A minibinder against a Cro/C1-type helix-turn-helix domain

The starting design was a 94-residue minibinder that laid its first two helices against its target, a Cro/C1-type helix-turn-helix domain protein. No experiment stands behind the structures or binding outcomes described here; all are computed predictions.

Target sequence: MKLSIYLSQLPRGGKSKFAQEIGISKSFLRQLELGIAKIPIQVAKKIESCTSGKVTKAELRPDVWD

Starting design: SEKMRRIFIKDAIVFSRHAIRLVKDDSEVKEMLVVAKEIKEALAPIGDKEALNLIQEVIDILEKYRGKKLPKKEKKEVIKKLKKVIKRVKKLAQ

A model of the two together, with the target as the first chain:
């Protein structure tokens, strides 16, 4: 599942809670969602963990995990 | 592998530029640290001692200012060191 699709399904305040869980700012999460910023490898791993594998690190960084 | 080395070189450059932008924008130090630690992770398999030392100095400065504004002097120093990382890594890519 794409990160943007996963985030769009969250209830109100869910993006802010998710940013807190993965240890980044809401602003940085929005930049990642929009594709403006490159996803750090450690953040990709945390996203996979916090989404219980719904958004995989291989999908987030296919250059690293192909 | 050579493929992974190229990925790490590109990551080191991209995230160093991103870190410079965060410093110039007066972003939260917490966010600068996420990016600085990713630069260190990318540099580790490359094994360049100069670049690793530079990024560690950046991290040490940033850790001192968690939850605080980064002062002007430290902004200049962090930007200077990150530019040196970029210059060093670009030479390794040649």
């Amino acid at each position: 599942m794409k990160l943007s699709i996963y985030l769009s399904q969250l209830p109100r305040g869910g993006k802010s809670k998710f940013a807190q869980e993965i240890g980044i700012s809401k602003s940085f999460l929005r930049q990642l969602e929009l594709g403006i910023a490159k996803i750090p490898i450690q953040v990709a791993k945390k996203i996979e963990s916090c989404t219980s594998g719904k958004v995989t690190k291989a999908e987030l960084r296919p250059d690293v995990w192909d | 592998s050579e493929k992974m080395r190229r990925i790490f070189i590109k990551d080191a450059i991209v995230f160093s530029r991103h870190a410079i932008r965060l410093v110039k924008d007066d972003s939260e130090v917490k966010e600068m640290l996420v990016v600085a630690k990713e630069i260190k992770e990318a540099l580790a398999p490359i094994g360049d001692k100069e670049a690793l030392n530079l990024i560690q100095e950046v991290i040490d400065i940033l850790e001192k200012y968690r939850g605080k504004k980064l002062p002007k002097k430290e902004k200049k120093e962090v930007i200077k060191k990150l530019k040196k990382v970029i210059k060093r890594v670009k030479k390794l890519a040649q």

On the binder's first helix, Lys3 formed a salt bridge with target Asp66, and Ile7 rested against target Asp63 and Val64. Binder Asp11 paired with target Lys38 and Arg61 while lying near the like charge of target Asp63. Further along the helix, Val14 and Phe15 leaned on target Lys38, Phe15 also met target Pro40, and His18 lay against target Phe28.

On the binder's second helix, Glu31 hydrogen-bonded to target Ser25 and, along with Val35, touched target Phe28. Binder Val34 met target Ile24, while binder Glu38 lay against target Pro40 and Ile41 and hydrogen-bonded to the backbone of Ile41 and Gln42. Of these target residues, Phe28, Ile41 and Gln42 were in helices and the rest in loops. Each trial made one or more swaps in the template, meaning the best design so far, and was judged against it.

Trial 1 evaluated M4V, and the result was predicted to be a far looser binder than the template. Met4, on the binder's first helix, had only grazed target Val64, yet with valine there the binder could not be placed reliably. Valine branches close to the backbone and suits a helix less well than methionine, which may have mattered, but so light a contact did not explain so large a loss.

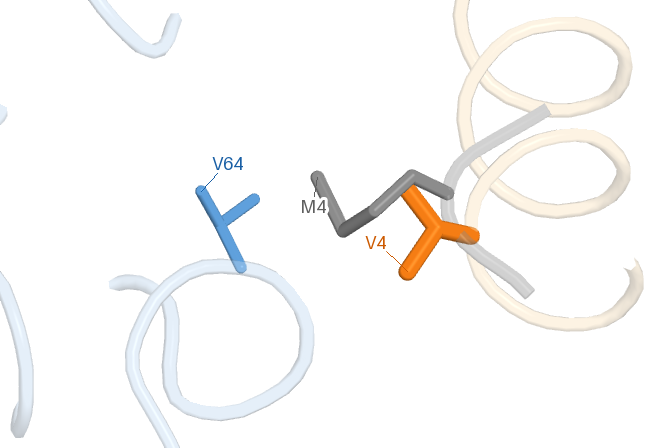
M4V near target Val64, with the variant overlaid on the earlier design's pose, the old side chain in gray, the new one in orange and the target in blue. Here and below, any dashes link polar atoms that lie close in one sampled model; the discussion ignores those that don't recur across predictions.

In trial 2, with H18T and V35W together, predicted engagement of the target intensified. On the binder's first helix, His18 had touched target Phe28, whereas the shorter Thr18 made no lasting contact. On the second helix, Trp35 kept valine's contact with target Phe28 and extended to Pro40. Elsewhere, binder Glu31 came away from target Phe28, and binder Glu38 lost its hydrogen bond to the backbone of target Ile41. This trial alone could not say which swap helped, and both passed into the new template.

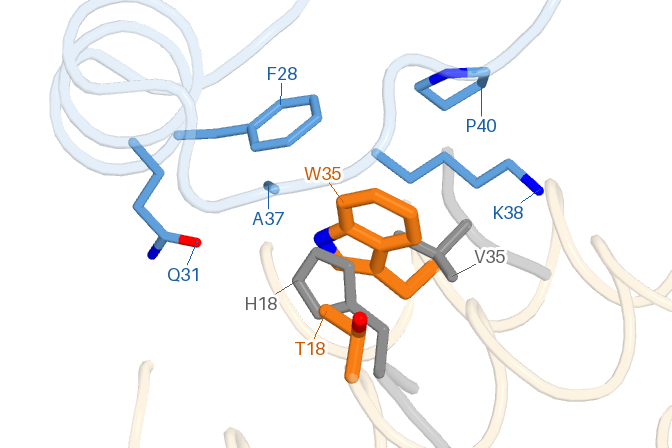
V35W and H18T, with target Phe28, Gln31, Ala37, Lys38 and Pro40.

Introduced into the template in trial 3, M4R produced a large loss in predicted binding. The light touch of binder Met4 on target Val64 gave way to a complex with no dependable arrangement. Arginine is comfortable in helices, so helix preference could not account for both swaps at this position. A flexible, nonpolar side chain may have been what counted, though the contacts did not show why.

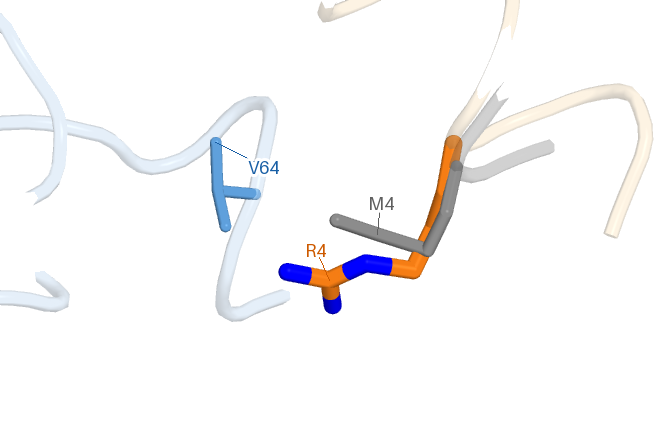
M4R beside target Val64.

Trial 4 tested I7N with D11Y, giving what was computed to be a much looser binder. On the binder's first helix, Ile7 had rested on target Val64, and Asp11 had paired with target Lys38 and Arg61. The variant had no trustworthy placement. One swap made a nonpolar contact residue polar and the other replaced a charge with a bulky ring, so either could have been responsible.

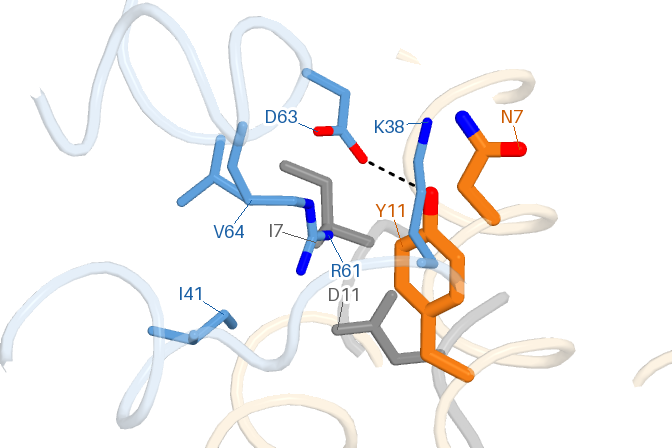
D11Y and I7N, with target Lys38, Ile41, Arg61, Asp63 and Val64.

In trial 5, modelled engagement by the F15Q variant waned sharply. Binder Phe15 had lain against target Lys38 and Pro40, and with glutamine the binder found no clear seat. A proline ring and the hydrocarbon stem of a lysine offer a nonpolar surface, which a phenyl ring probably covered better than a flexible, polar amide could.

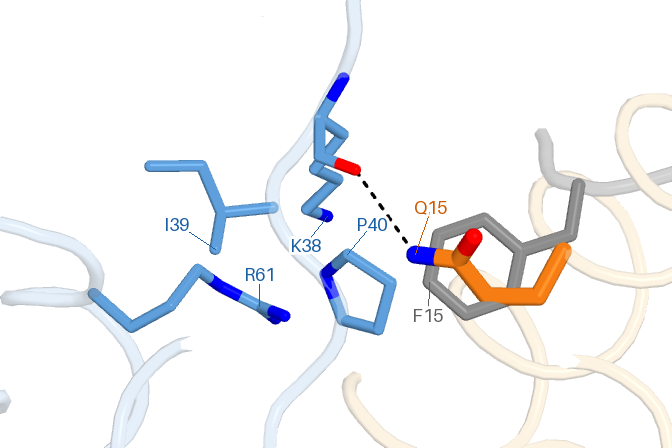
F15Q, with target Lys38, Ile39, Pro40 and Arg61.

Made in trial 6, D11E brought a large drop in predicted binding. Binder Asp11 had formed salt bridges with target Lys38 and Arg61, but the glutamate variant could not be positioned with confidence despite keeping the charge. The likely lesson was one of reach. An extra methylene can carry a carboxylate past its partners, or nearer to a like charge such as target Asp63.

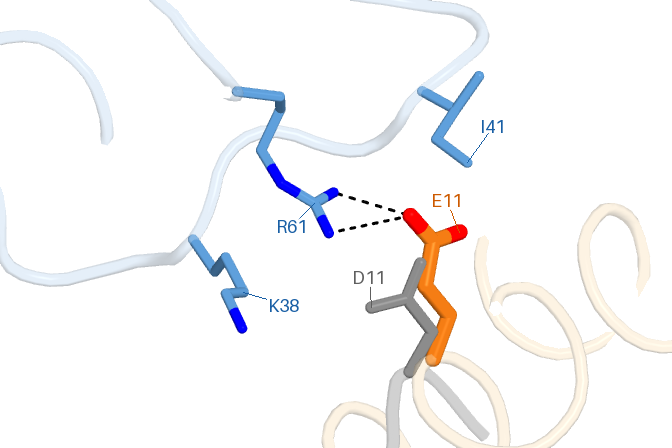
D11E, with target Lys38, Ile41 and Arg61.

Trial 7 examined K3H, and the variant was expected to bind more loosely than the template. Near the start of the binder's first helix, the salt bridge from Lys3 to target Asp66 was replaced by a hydrogen bond from His3 to the backbone of target Asp63. Histidine is shorter and mostly uncharged at neutral pH, so it presumably complemented this acidic stretch less well.

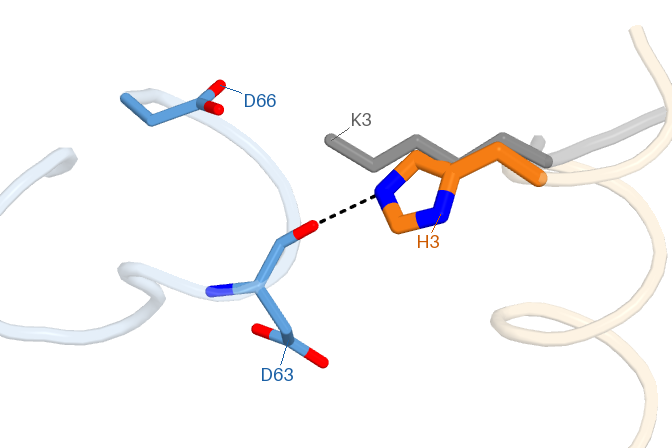
K3H, with target Asp63 and Asp66.

With I7E and E31F in trial 8, computed engagement fell steeply. Binder Ile7 had touched target Val64, and binder Glu31 had hydrogen-bonded to target Ser25; afterwards no reliable complex emerged. Glutamate may have brought an unwelcome charge near the target's acidic end, and a phenylalanine side chain could not supply that hydrogen bond. Their separate effects remained unknown.

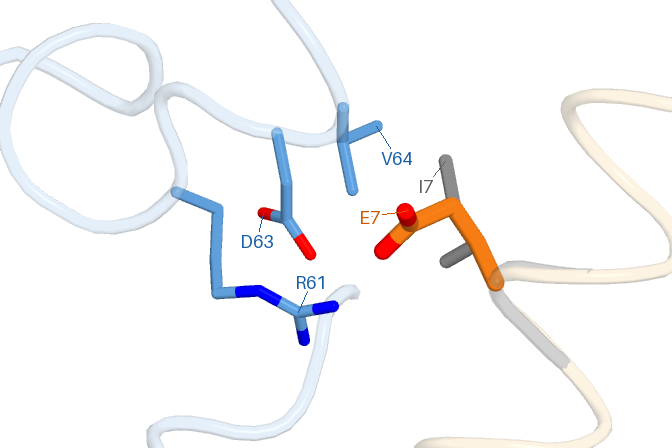
I7E overlaid on the earlier design's pose, with target Arg61, Asp63 and Val64.

Introduced in trial 9, W35V produced a gain in predicted binding and gave the new template. Binder Val35 still met target Phe28 but gave up tryptophan's reach to Pro40. Meanwhile binder Phe15, Glu31 and Val34 settled against target Ile39, Ser25 and Ile24 respectively, suggesting that the smaller side chain let its neighbours sit closer. The template now differed from the start only by H18T, so the gain in trial 2 could be credited to threonine, although it had no steady contact to explain the benefit.

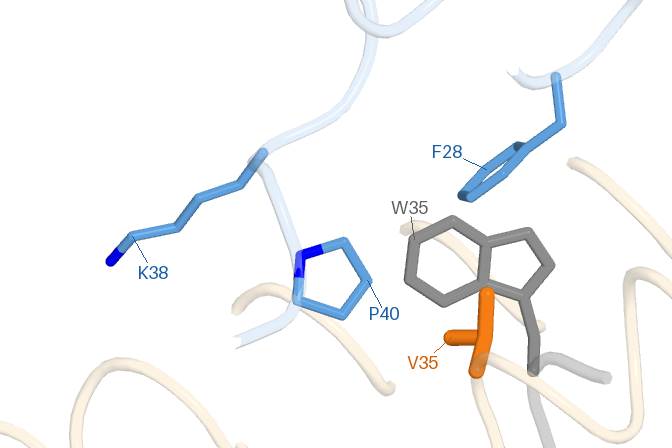
W35V, with target Phe28, Lys38 and Pro40.

Trial 10 evaluated F15Q in this template, and the result was a far looser binder by prediction. Binder Phe15 had now spanned target Lys38, Ile39 and Pro40, and glutamine again left the binder's position uncertain. The same result with either tryptophan or valine at binder position 35 strengthened the inference that this target loop needed a nonpolar partner.

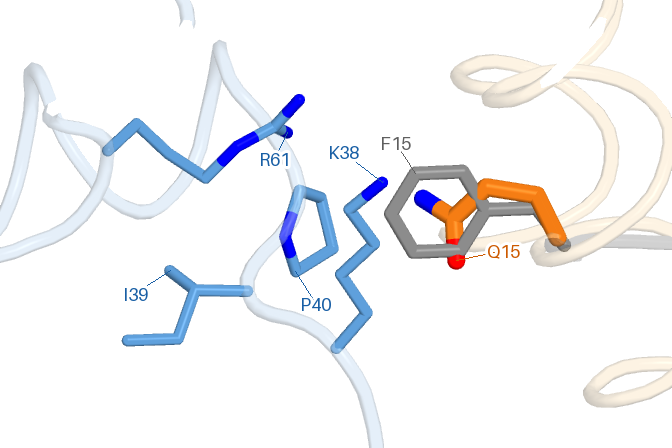
F15Q overlaid on the earlier design's pose, with target Lys38, Ile39, Pro40 and Arg61.

In trial 11, with K3D and F15W, predicted engagement weakened greatly. Binder Lys3 had paired with target Asp66 and binder Phe15 had covered the target loop from Lys38 to Pro40, but the variant adopted no convincing arrangement. Aspartate could have turned attraction into repulsion, and tryptophan could have crowded the loop. The trial did not separate the two.

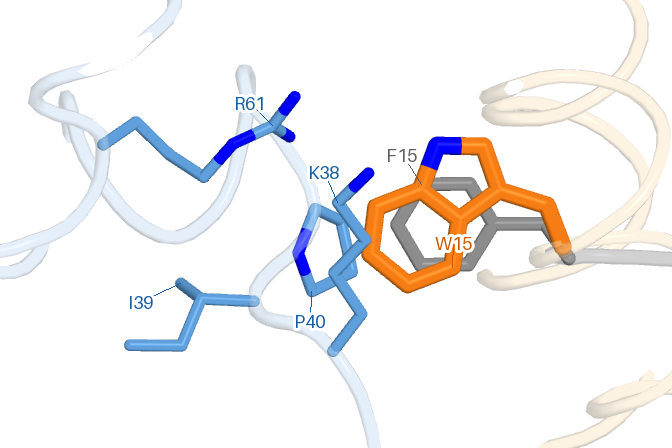
F15W overlaid on the earlier design's pose, with target Lys38, Ile39, Pro40 and Arg61.

Placed in the template in trial 12, R21K caused a large loss in modelled binding. Arg21, late in the binder's first helix, had hydrogen-bonded to target Gln31, while Lys21 held no steady contact. Lysine keeps the charge but lacks arginine's broad guanidinium group. Positive charge was evidently not sufficient, though the lost bond need not have been the cause.

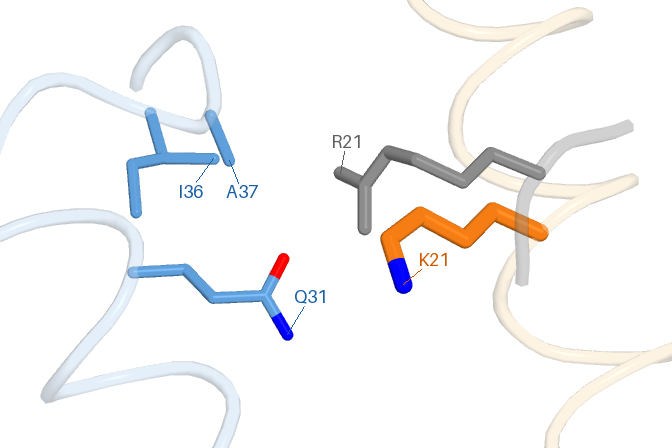
R21K, with target Gln31, Ile36 and Ala37.

Trial 13 tested E31D, and the result was predicted to be a far tighter binder, which became the template. On the binder's second helix, Asp31 kept glutamate's hydrogen bond to target Ser25 and its contact with Ser25 and Phe28, and added a hydrogen bond to the Ser25 backbone. Around it, binder Leu22 gained contact with target Phe28, binder Glu28 with target Ser25, and binder Lys30 with target Ile24. The shorter acid probably let this part of the binder draw nearer to the target loop, with less side-chain freedom to give up on binding.

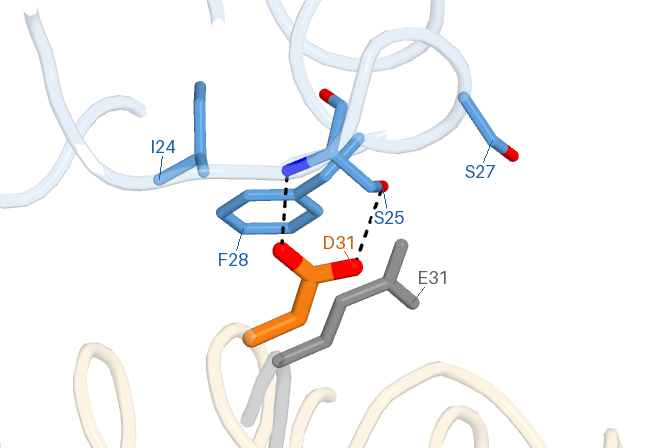
E31D, with target Ile24, Ser25, Ser27 and Phe28.

With D11F and E28H in trial 14, computed engagement waned greatly. Binder Phe11 lay against target Lys38, Asp63 and Val64, but aspartate's salt bridges to target Lys38 and Arg61 were gone. His28, in the loop between the binder's first two helices, touched target Ser25 as glutamate had. Binder Val34 gained contact with target Pro40, and binder Glu38 lost its bond to the backbone of target Gln42. The missing salt bridges seemed the likelier cause, although neither swap was tested alone.

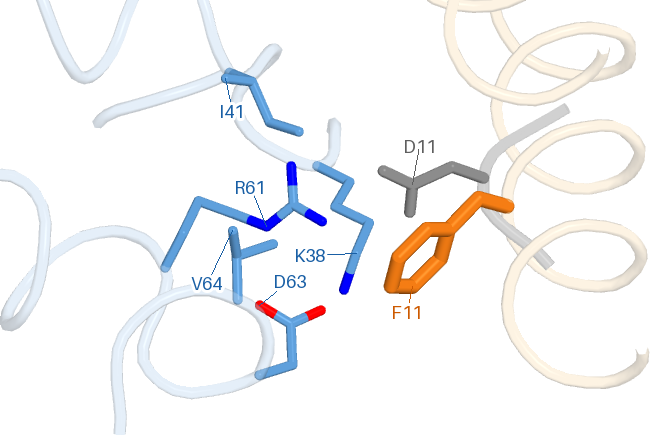
D11F, with target Lys38, Ile41, Arg61, Asp63 and Val64.

Introduced in trial 15, R21H produced essentially no net change in predicted binding and was not carried forward. Like lysine before it, binder His21 lost the hydrogen bond to target Gln31 and found no lasting replacement. That bond alone therefore could not explain both outcomes. The template had acquired Asp31 in between and may have become more tolerant, but the contacts left the difference unresolved.

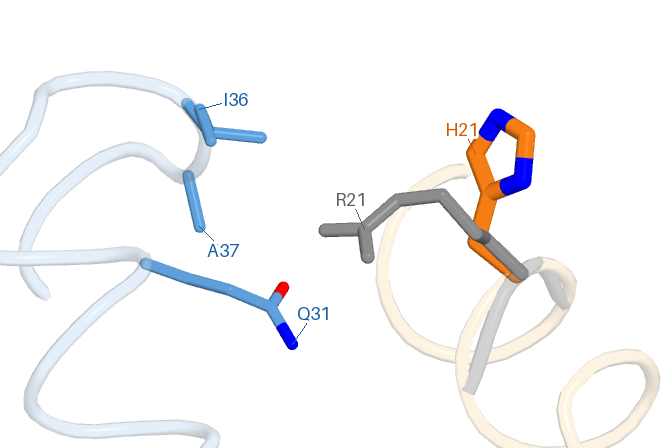
R21H, with target Gln31, Ile36 and Ala37.

Trial 16 examined E28D with E38S, and the variant was expected to bind about as tightly as the template, which was retained. Binder Asp28 only brushed target Ser25, where glutamate had rested against it. Binder Ser38 kept contact with target Pro40 but lost Ile41 and the backbone hydrogen bonds, while binder Glu41 came against target Gln42. Either that new contact compensated, or the lost interactions had contributed little, as often happens when water competes for exposed polar groups.

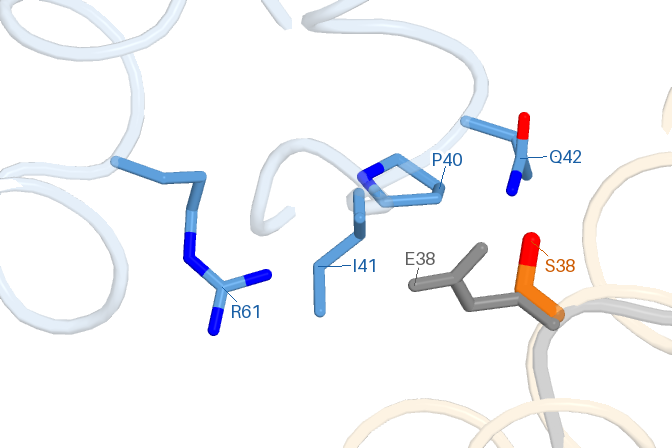
E38S, with target Pro40, Ile41, Gln42 and Arg61.

In trial 17, predicted engagement by the F15W variant dropped sharply. Binder Trp15 met target Lys38, Ile39 and Pro40 just as phenylalanine had, so the contacts did not explain the loss. Taken with the glutamine results, it suggested a site sensitive to size and shape as well as to nonpolar character.

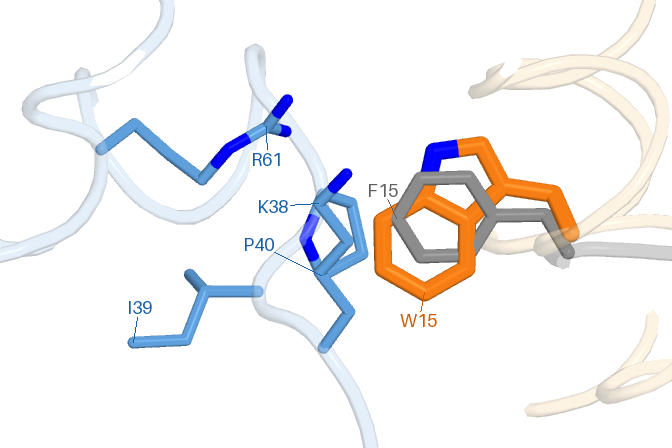
F15W, with target Lys38, Ile39, Pro40 and Arg61.

The best design overall came from trial 13 and carried H18T and E31D. It was predicted to bind far better than the start, with a confidently modelled interface.

Final design: SEKMRRIFIKDAIVFSRTAIRLVKDDSEVKDMLVVAKEIKEALAPIGDKEALNLIQEVIDILEKYRGKKLPKKEKKEVIKKLKKVIKRVKKLAQ

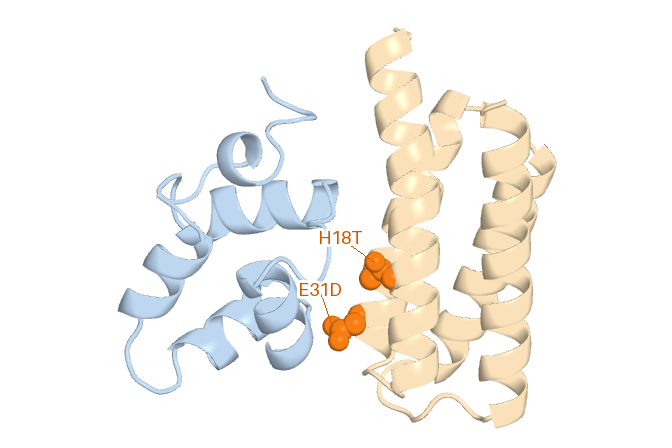
The whole final complex, with the target in pale blue, the binder in pale orange and the side chains that differ from the start as orange spheres.

The predictions favored an interface built on binder positions 11, 15 and 31: a short acid at 11 for target Lys38 and Arg61, phenylalanine at 15 against the target loop from Lys38 to Pro40, and another short acid at 31 for target Ser25 and its backbone. In support, they preferred binder Lys3 opposite target Asp66, methionine at 4, threonine over histidine at 18, and a compact valine at 35 against target Phe28. Binder Ile7 was changed only alongside other swaps, so its importance remained uncertain. Binder positions 28 and 38 tolerated being shortened together, and position 21 accepted histidine in one template but not lysine in another.

The swaps to avoid, by these predictions, were those that lengthened or removed the binder's acid at 11, made position 15 polar or bulkier, took the positive charge from 3, replaced Met4 with valine or arginine, or put tryptophan at 35. Against this target, side-chain length appeared to matter as much as chemical class.